# Minibinder mutations against GreA

A phenylalanine on a short helix is the most distinctive residue of this site on GreA, a bacterial transcription elongation factor. Beside it lies a hydrophobic patch bordered by charged side chains. All structures and binding outcomes here were computed, with no affinity measurements behind them.

Target sequence: MRIMAKKQISKSGAAKLREELDYLVTVRRAEMAQKLKEARAQGDLSENAEYDEAKNEQAIMEAQIMEIQYTLDNSEIVDDNASIDEVGLGSTIKIKNFRTGKIETLQIVSSNEANFKEGKISDESPIGKGAMKKKVGDNFLIEAPAGELKFEILEISK

Starting binder sequence: SAEREARREFKRREREAAREFRRAYRESRGDPEESRRNIRRVADRLARRASGELLARVERNAEDLMVAIEREPDPESIDTAFLMILPQ

Predicted complex (target, then binder):
Amino acid sequence: MRIMAKKQISKSGAAKLREELDYLVTVRRAEMAQKLKEARAQGDLSENAEYDEAKNEQAIMEAQIMEIQYTLDNSEIVDDNASIDEVGLGSTIKIKNFRTGKIETLQIVSSNEANFKEGKISDESPIGKGAMKKKVGDNFLIEAPAGELKFEILEISK
Amino acid sequence: SAEREARREFKRREREAAREFRRAYRESRGDPEESRRNIRRVADRLARRASGELLARVERNAEDLMVAIEREPDPESIDTAFLMILPQ
Repeated sequence: MRIMAKKQISKSGAAKLREELDYLVTVRRAEMAQKLKEARAQGDLSENAEYDEAKNEQAIMEAQIMEIQYTLDNSEIVDDNASIDEVGLGSTIKIKNFRTGKIETLQIVSSNEANFKEGKISDESPIGKGAMKKKVGDNFLIEAPAGELKFEILEISK
Repeated sequence: SAEREARREFKRREREAAREFRRAYRESRGDPEESRRNIRRVADRLARRASGELLARVERNAEDLMVAIEREPDPESIDTAFLMILPQ
């Protein structure tokens, strides 16, 4: 059987999604119900357009609830306890950019935990994908519009 | 399944948003302030039609891009930031 790769999310990423789901179900649903009630109570000239927009917002919110539930039900929750032998989800890496000469320290995280200010990049970004499973001293190449970029893994830590 | 289809749709929209952010930067022709304004404009437009995880992703990516451009406005640094922030 060919193994279909299941989406992986961290424990903290799953907790954020559960918190968002709870907020949507317990708070936003009531707010949307009130917004629809108020839109319906307006005069005839504005009623259809405002009501239609509120209905669209409600549909988007309900789709969001379904998306979050799907992600939580169908994702593998992975421990952030990554080995320092090779880059994995949760790894902190120091990389050298051969085009700029810059050395940067980044943490590879799930997409919902990504935060550029904190040096956290998604494992789905080009650099995150390129670094995955690499070892100290390995190089990886990224195709970019301006040409091929080369990076080296200088250090791996937890 | 409906879940698998929803996941493919999320990824499609995520990649579309990334392409719009890249275009906004290119259309700014290297000007950092115009780039930040155009990225914000794109993010606001996308946010009106996004919800849930996609909305959060669009808003985070836009903020991260604007921060990266402000910190290091040279083209090579911005190219690298796009490779760190946006999905392929």

The 88-residue binder initially met target Phe116 with helices 3 and 4, and helix 4 also covered the hydrophobic patch. Each candidate was built from and compared with the baseline, the best design up to that point. All mutations were in the binder.

## 1. R71N and E72T

Binder Arg71 grazed target Phe116 and Lys117, while Glu72 formed a salt bridge with target Lys102 and lay near the like-charged Glu104. The candidate came out behind in the prediction and was dropped. The binder shifted, and neither new residue held a steady contact. Losing the salt bridge may have outweighed any relief from repulsion.

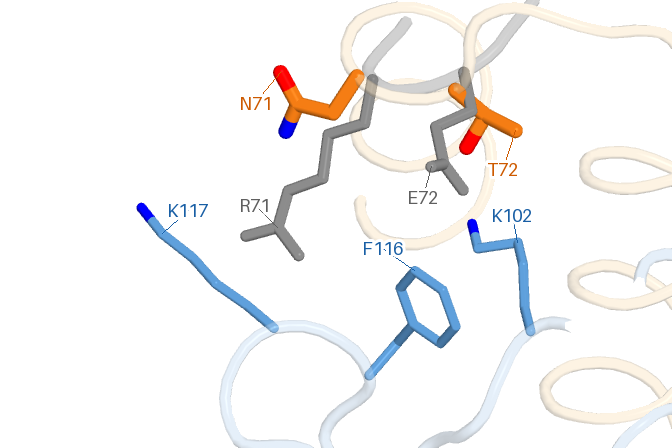
R71N and E72T near target Lys102, Phe116 and Lys117, with old side chains gray, new ones orange and target residues blue. Each close-up shows one of several predicted models, with close polar atoms joined by dashes; the description keeps to bonds found in a majority of the models.

## 2. D79E and T80I

On binder helix 4, Asp79 brushed target Ala146 and Thr80 hydrogen-bonded to target Asn97. The pair was predicted to be beneficial and became the baseline. The longer Glu79 reached target Arg99 for a salt bridge, packed against Ala144 and Pro145, and hydrogen-bonded to the Ala146 backbone. Binder Glu76 also paired with Arg99. Ile80 lightly touched target Asn97, Ile127 and Leu149, and may have suited that largely nonpolar surface better than threonine.

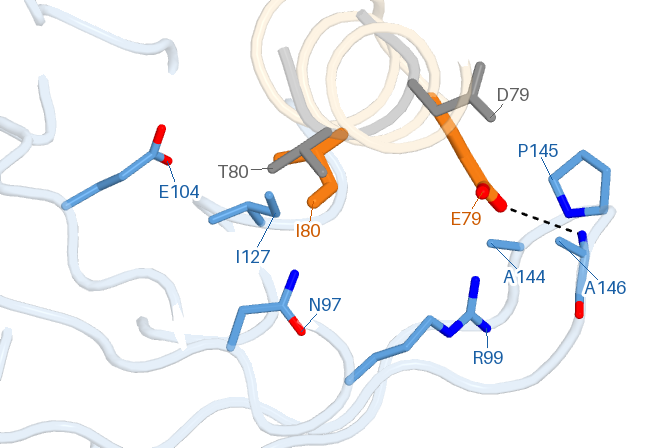
D79E and T80I with target Asn97, Arg99, Ile127 and Ala144 to Ala146.

## 3. F10K and L83Y

Binder Phe10, on helix 1, only skimmed target Glu67. Leu83 rested against target Pro126, Ile127 and Ile142, with a backbone hydrogen bond to Ile127. By the model, this candidate was far less likely to bind, and it was discarded. Lys10 still skimmed Glu67, but Tyr83 moved to target Ala144 and Pro145, and binder Met84 lost target Ile121. The ring was probably too bulky for the leucine's place.

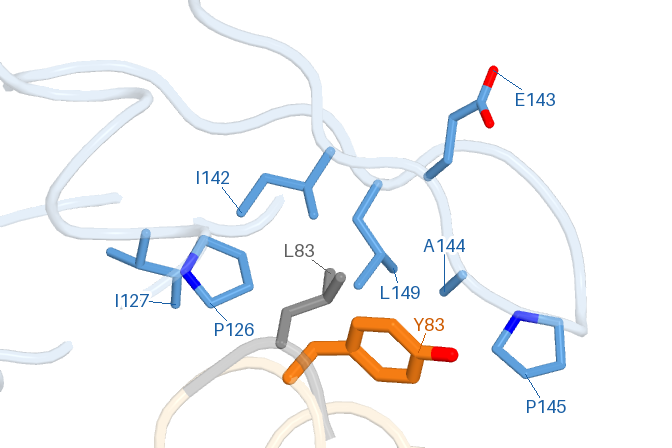
L83Y with target Pro126, Ile127, Ile142, Ala144 and Pro145.

## 4. R7M and M84Y

Binder Arg7 lay against target Tyr70, and Met84 against target Leu106, Ile121 and Ile127. Together the mutations were predicted to impair binding and were not kept. Met7 touched target Ala63 and Gln64 instead, while Tyr84 retained the methionine's partners. A rigid ring may fit there less comfortably, though the contacts do not settle the cause.

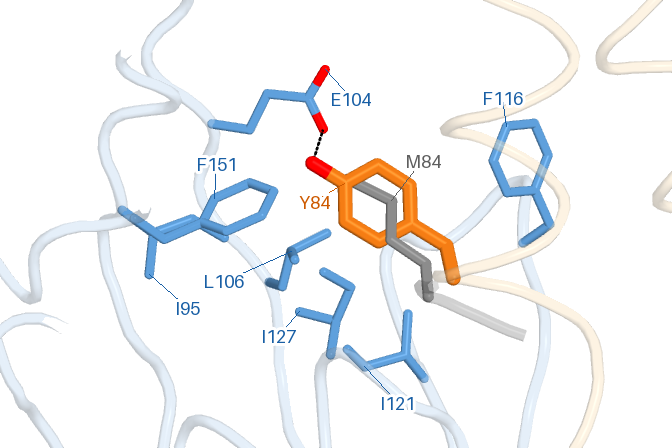
M84Y with target Leu106, Ile121 and Ile127.

## 5. R57I and L83E

Arg57, on binder helix 3, leaned on target Ser111, and Leu83 sat in the hydrophobic patch. The prediction put this pair far behind, so the baseline stayed. Ile57 had no steady partner. Glu83 kept the leucine's contacts and backbone bond, but placing a carboxylate among nonpolar side chains was probably costly.

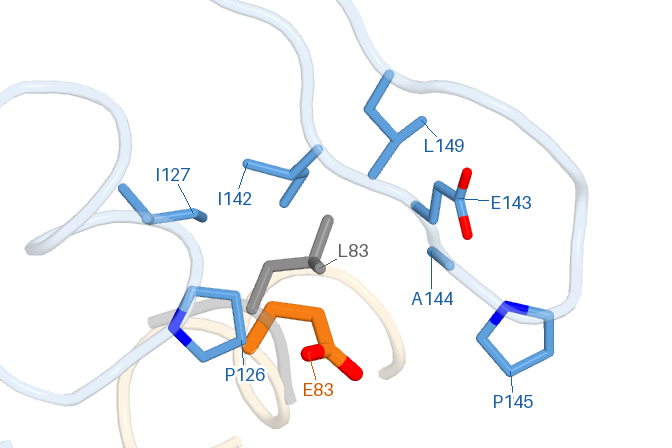
L83E with target Pro126, Ile127 and Ile142.

## 6. F10T and K11M

Binder Phe10 grazed target Glu67, and Lys11 formed a salt bridge with target Glu124. Replacing both was predicted to be highly damaging, and neither mutation was retained. Both positions lost steady contact, and binder Glu76 lost its salt bridge to target Arg99. Uncharged methionine could not pair with Glu124, which may have weakened the hold of helix 1.

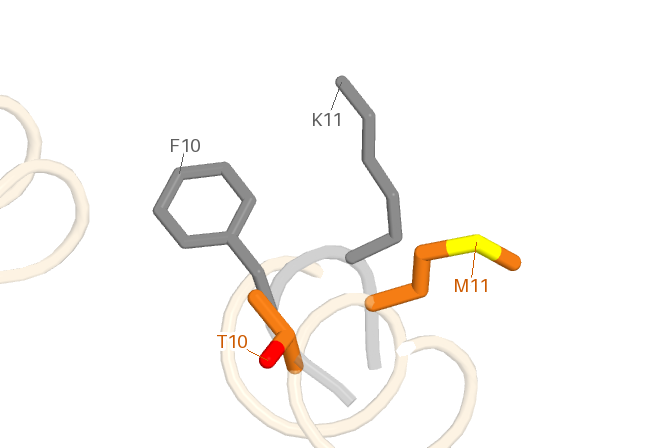
F10T and K11M, with the old binder overlaid on the new pose and no target residue near enough to draw.

## 7. R41E and E79D

Arg41, on binder helix 2, had no steady target contact, whereas Glu79 engaged target Arg99 and Ala144 to Ala146. The combination was predicted to be neutral, leaving the baseline unchanged. Glu41 made no steady contact either, Asp79 only brushed Ala146, and both salt bridges to Arg99 disappeared. Those bridges thus seemed dispensable, hinting that Ile80 mattered more in candidate 2.

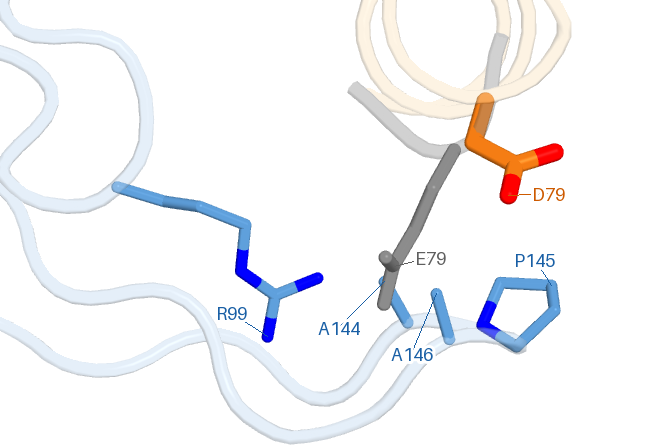
E79D with target Arg99, Ala144, Pro145 and Ala146.

## 8. K11R and I80T

Binder Lys11 paired with target Glu124, and Ile80 lightly touched target Asn97, Ile127 and Leu149. This candidate was less likely to bind, by the model, and was set aside. Arg11 preserved the salt bridge and Thr80 regained the hydrogen bond to Asn97, but binder Asp64 lost its bond to the target Phe116 backbone and binder Glu76 its bridge to Arg99. Since K11R conserved the charge, losing isoleucine was the likelier cause.

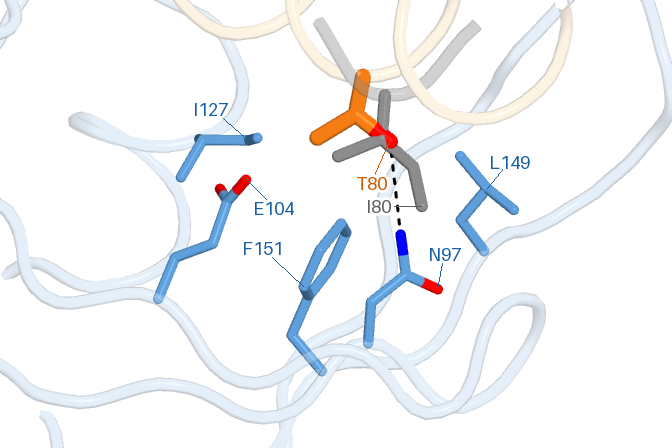
I80T with target Asn97, Ile127 and Leu149.

## 9. G52P and R71S

Gly52, in a binder loop, had no steady partner, and Arg71 grazed target Phe116 and Lys117. The mutations were predicted to be tolerated, with no clear gain, and were not adopted. In a shifted pose, Pro52 met target Ala63 and Met66, while Ser71 brushed Phe116. Arg71 appeared replaceable, making E72T the stronger suspect in candidate 1.

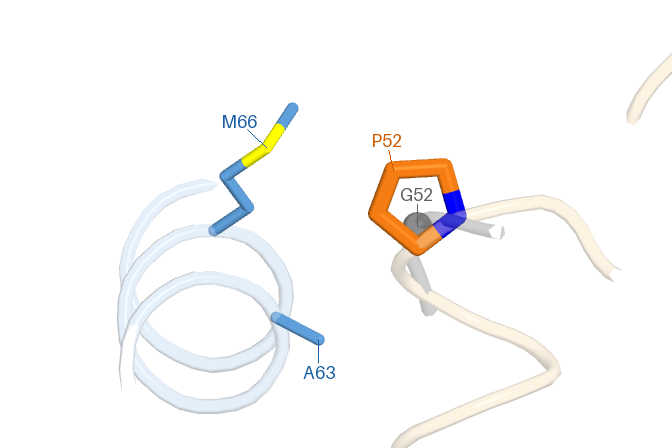
G52P with target Ala63 and Met66, the old binder overlaid on the new pose.

## 10. V67M and A68S

On binder helix 3, Val67 contacted target Lys117 and Ala68 sat against target Phe116. The pair was predicted to be deleterious and was dropped. Met67 still reached Lys117, but Ser68 made only faint contact with Phe116, and binder Asp64 lost its bond to that residue's backbone. A small nonpolar side chain probably suited the ring better than a hydroxyl.

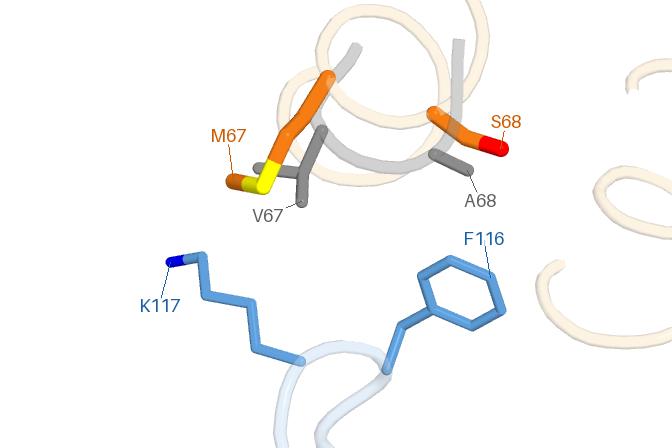
V67M and A68S with target Phe116 and Lys117.

## 11. G52M and I80L

Binder Gly52 lacked a steady contact, and Ile80 lay lightly against target Asn97, Ile127 and Leu149. A large predicted impairment of binding left the baseline in place. Met52 picked up target Glu62, Ala63 and Met66, Leu80 moved to target Phe151, and binder Glu72 lost its salt bridge to target Lys102. Leucine's different branching may have unsettled helix 4.

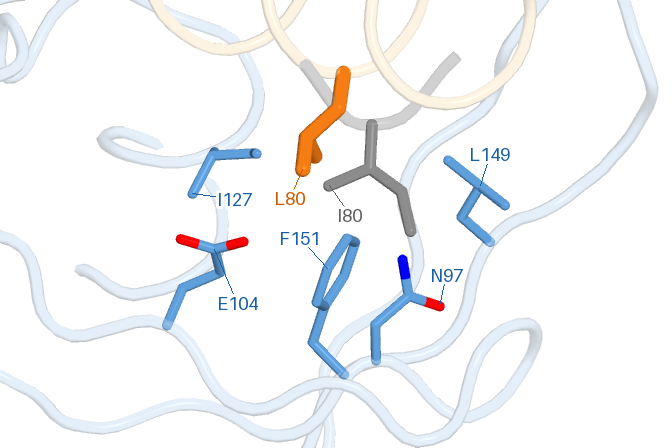
I80L with target Asn97, Ile127, Leu149 and Phe151.

## 12. R57S and L86Y

Binder Arg57 rested on target Ser111, and Leu86, just past helix 4, skimmed target Ser125 and Pro126. The candidate came out far behind in the prediction and was not kept. Neither replacement held a steady contact. The binder shifted, breaking the links from its Lys11 to target Glu124 and its Asp64 to the target Phe116 backbone. Either original residue may have helped position the helices.

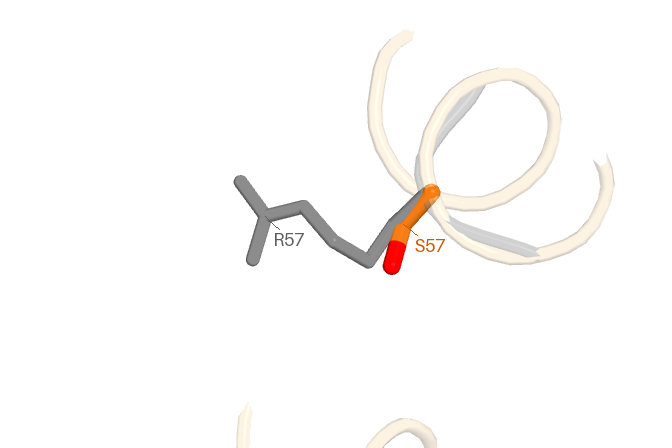
R57S, with the old binder overlaid on the new pose and no target residue near enough to draw.

## 13. F10N and I80L

Binder Phe10 brushed target Glu67, while Ile80 grazed target Asn97, Ile127 and Leu149. These mutations were predicted to be strongly deleterious and were discarded. Asn10 had no steady partner, Leu80 pressed against target Glu104, Ile127 and Phe151, and binder Glu76 lost target Arg99. Leucine again seemed a poor fit. Phe10 may also have supported the binder's own fold, since its slight target contact explained little.

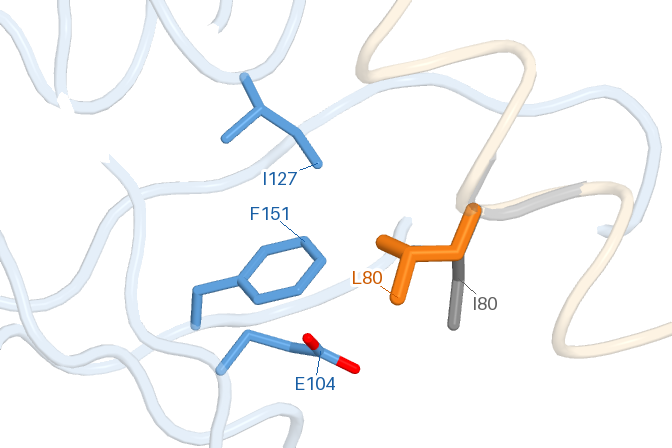
I80L with target Glu104, Ile127 and Phe151, the old binder overlaid on the new pose.

## 14. E79Q and L86Y

Binder Glu79 engaged target Arg99 and Ala144 to Ala146, and Leu86 skimmed target Ser125 and Pro126. The model made this candidate much less likely to bind, so the baseline remained. Gln79 touched target Leu149 instead, and Tyr86 kept the leucine's faint contacts. As in candidate 12, binder Lys11 lost its salt bridge and Asp64 its hydrogen bond. That recurrence cast suspicion on the shared L86Y, especially as candidate 7 had tolerated losing the Arg99 bridges.

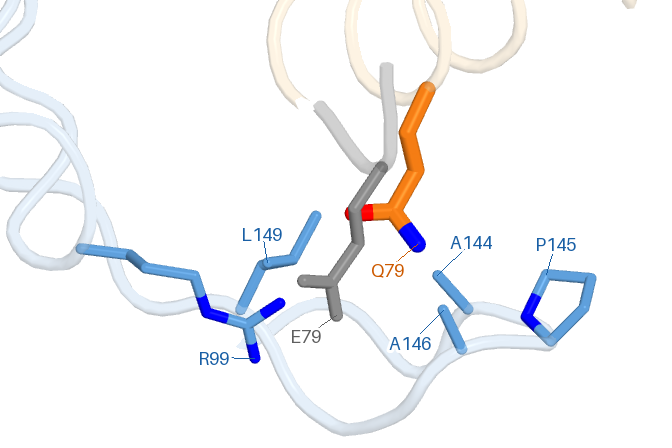
E79Q with target Arg99, Ala144 to Ala146 and Leu149.

## 15. R60L and D64N

On binder helix 3, Arg60 now only grazed target Ala114 and Asn115, while Asp64 lay against target Phe116 and hydrogen-bonded to its backbone. The pair was predicted to be advantageous and became the baseline. In a shifted pose, Leu60 packed against target Asn112. Asn64 bonded to the backbones of target Ala114 and Phe116 and contacted Asn115. Binder Glu72 and Ala81 also settled against Phe116, and Leu83 gained a backbone bond to target Ser125, although Glu79 lost its bond to Ala146. An amide can both donate and accept hydrogen bonds, which may explain the fit, but neither mutation was tested alone.

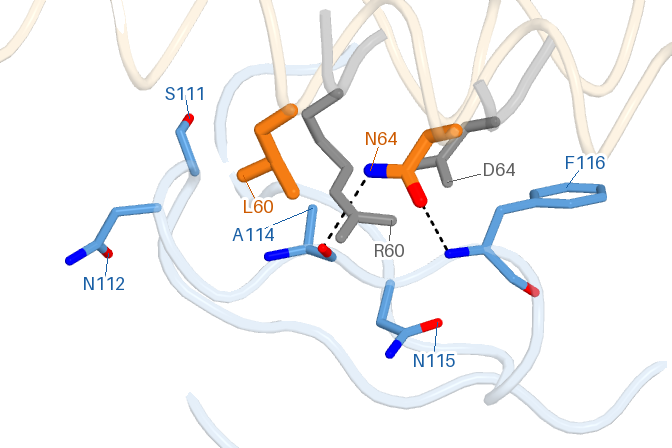
R60L and D64N with target Asn112, Ala114, Asn115 and Phe116.

## What the predictions favored

Candidate 15 was the best design overall, carrying R60L, D64N, D79E and T80I. It came out ahead of the starting binder, with a confidently predicted interface.

Final binder sequence: SAEREARREFKRREREAAREFRRAYRESRGDPEESRRNIRRVADRLARRASGELLARVELNAENLMVAIEREPDPESIEIAFLMILPQ

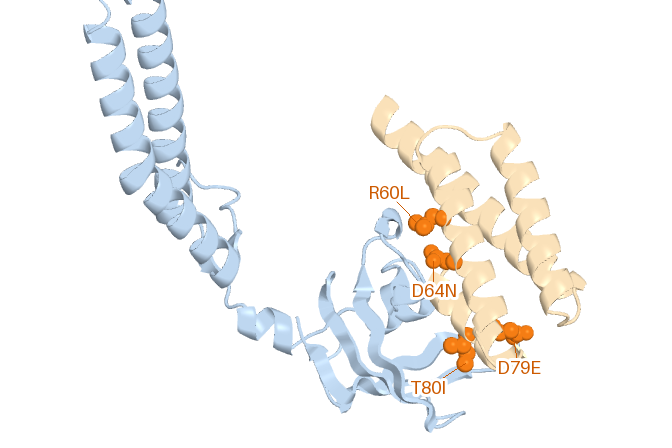
The final complex, with the target pale blue, the binder pale orange and side chains that differ from the start as orange spheres.

Because mutations came in pairs, preferences at single positions remain inferences. The predictions favored surrounding target Phe116 with the binder's small Ala68 and Ala81 and nonpolar Ile85, with an amide at 64 to bond to the target backbone and leucine at 60 against target Asn112. The hydrophobic patch around target Ile127 favored binder Leu83 and Met84, with isoleucine at 80 rather than threonine or leucine.

At the rim, the predictions favored a positive residue at binder position 11 for target Glu124 and an acid at 72 for target Lys102, while salt bridges to Arg99 appeared optional. They argued against tyrosine at binder positions 83, 84 or 86, a charge at 83, and replacing Phe10 or Arg57. Extra contacts around target Ala63 brought no predicted gain.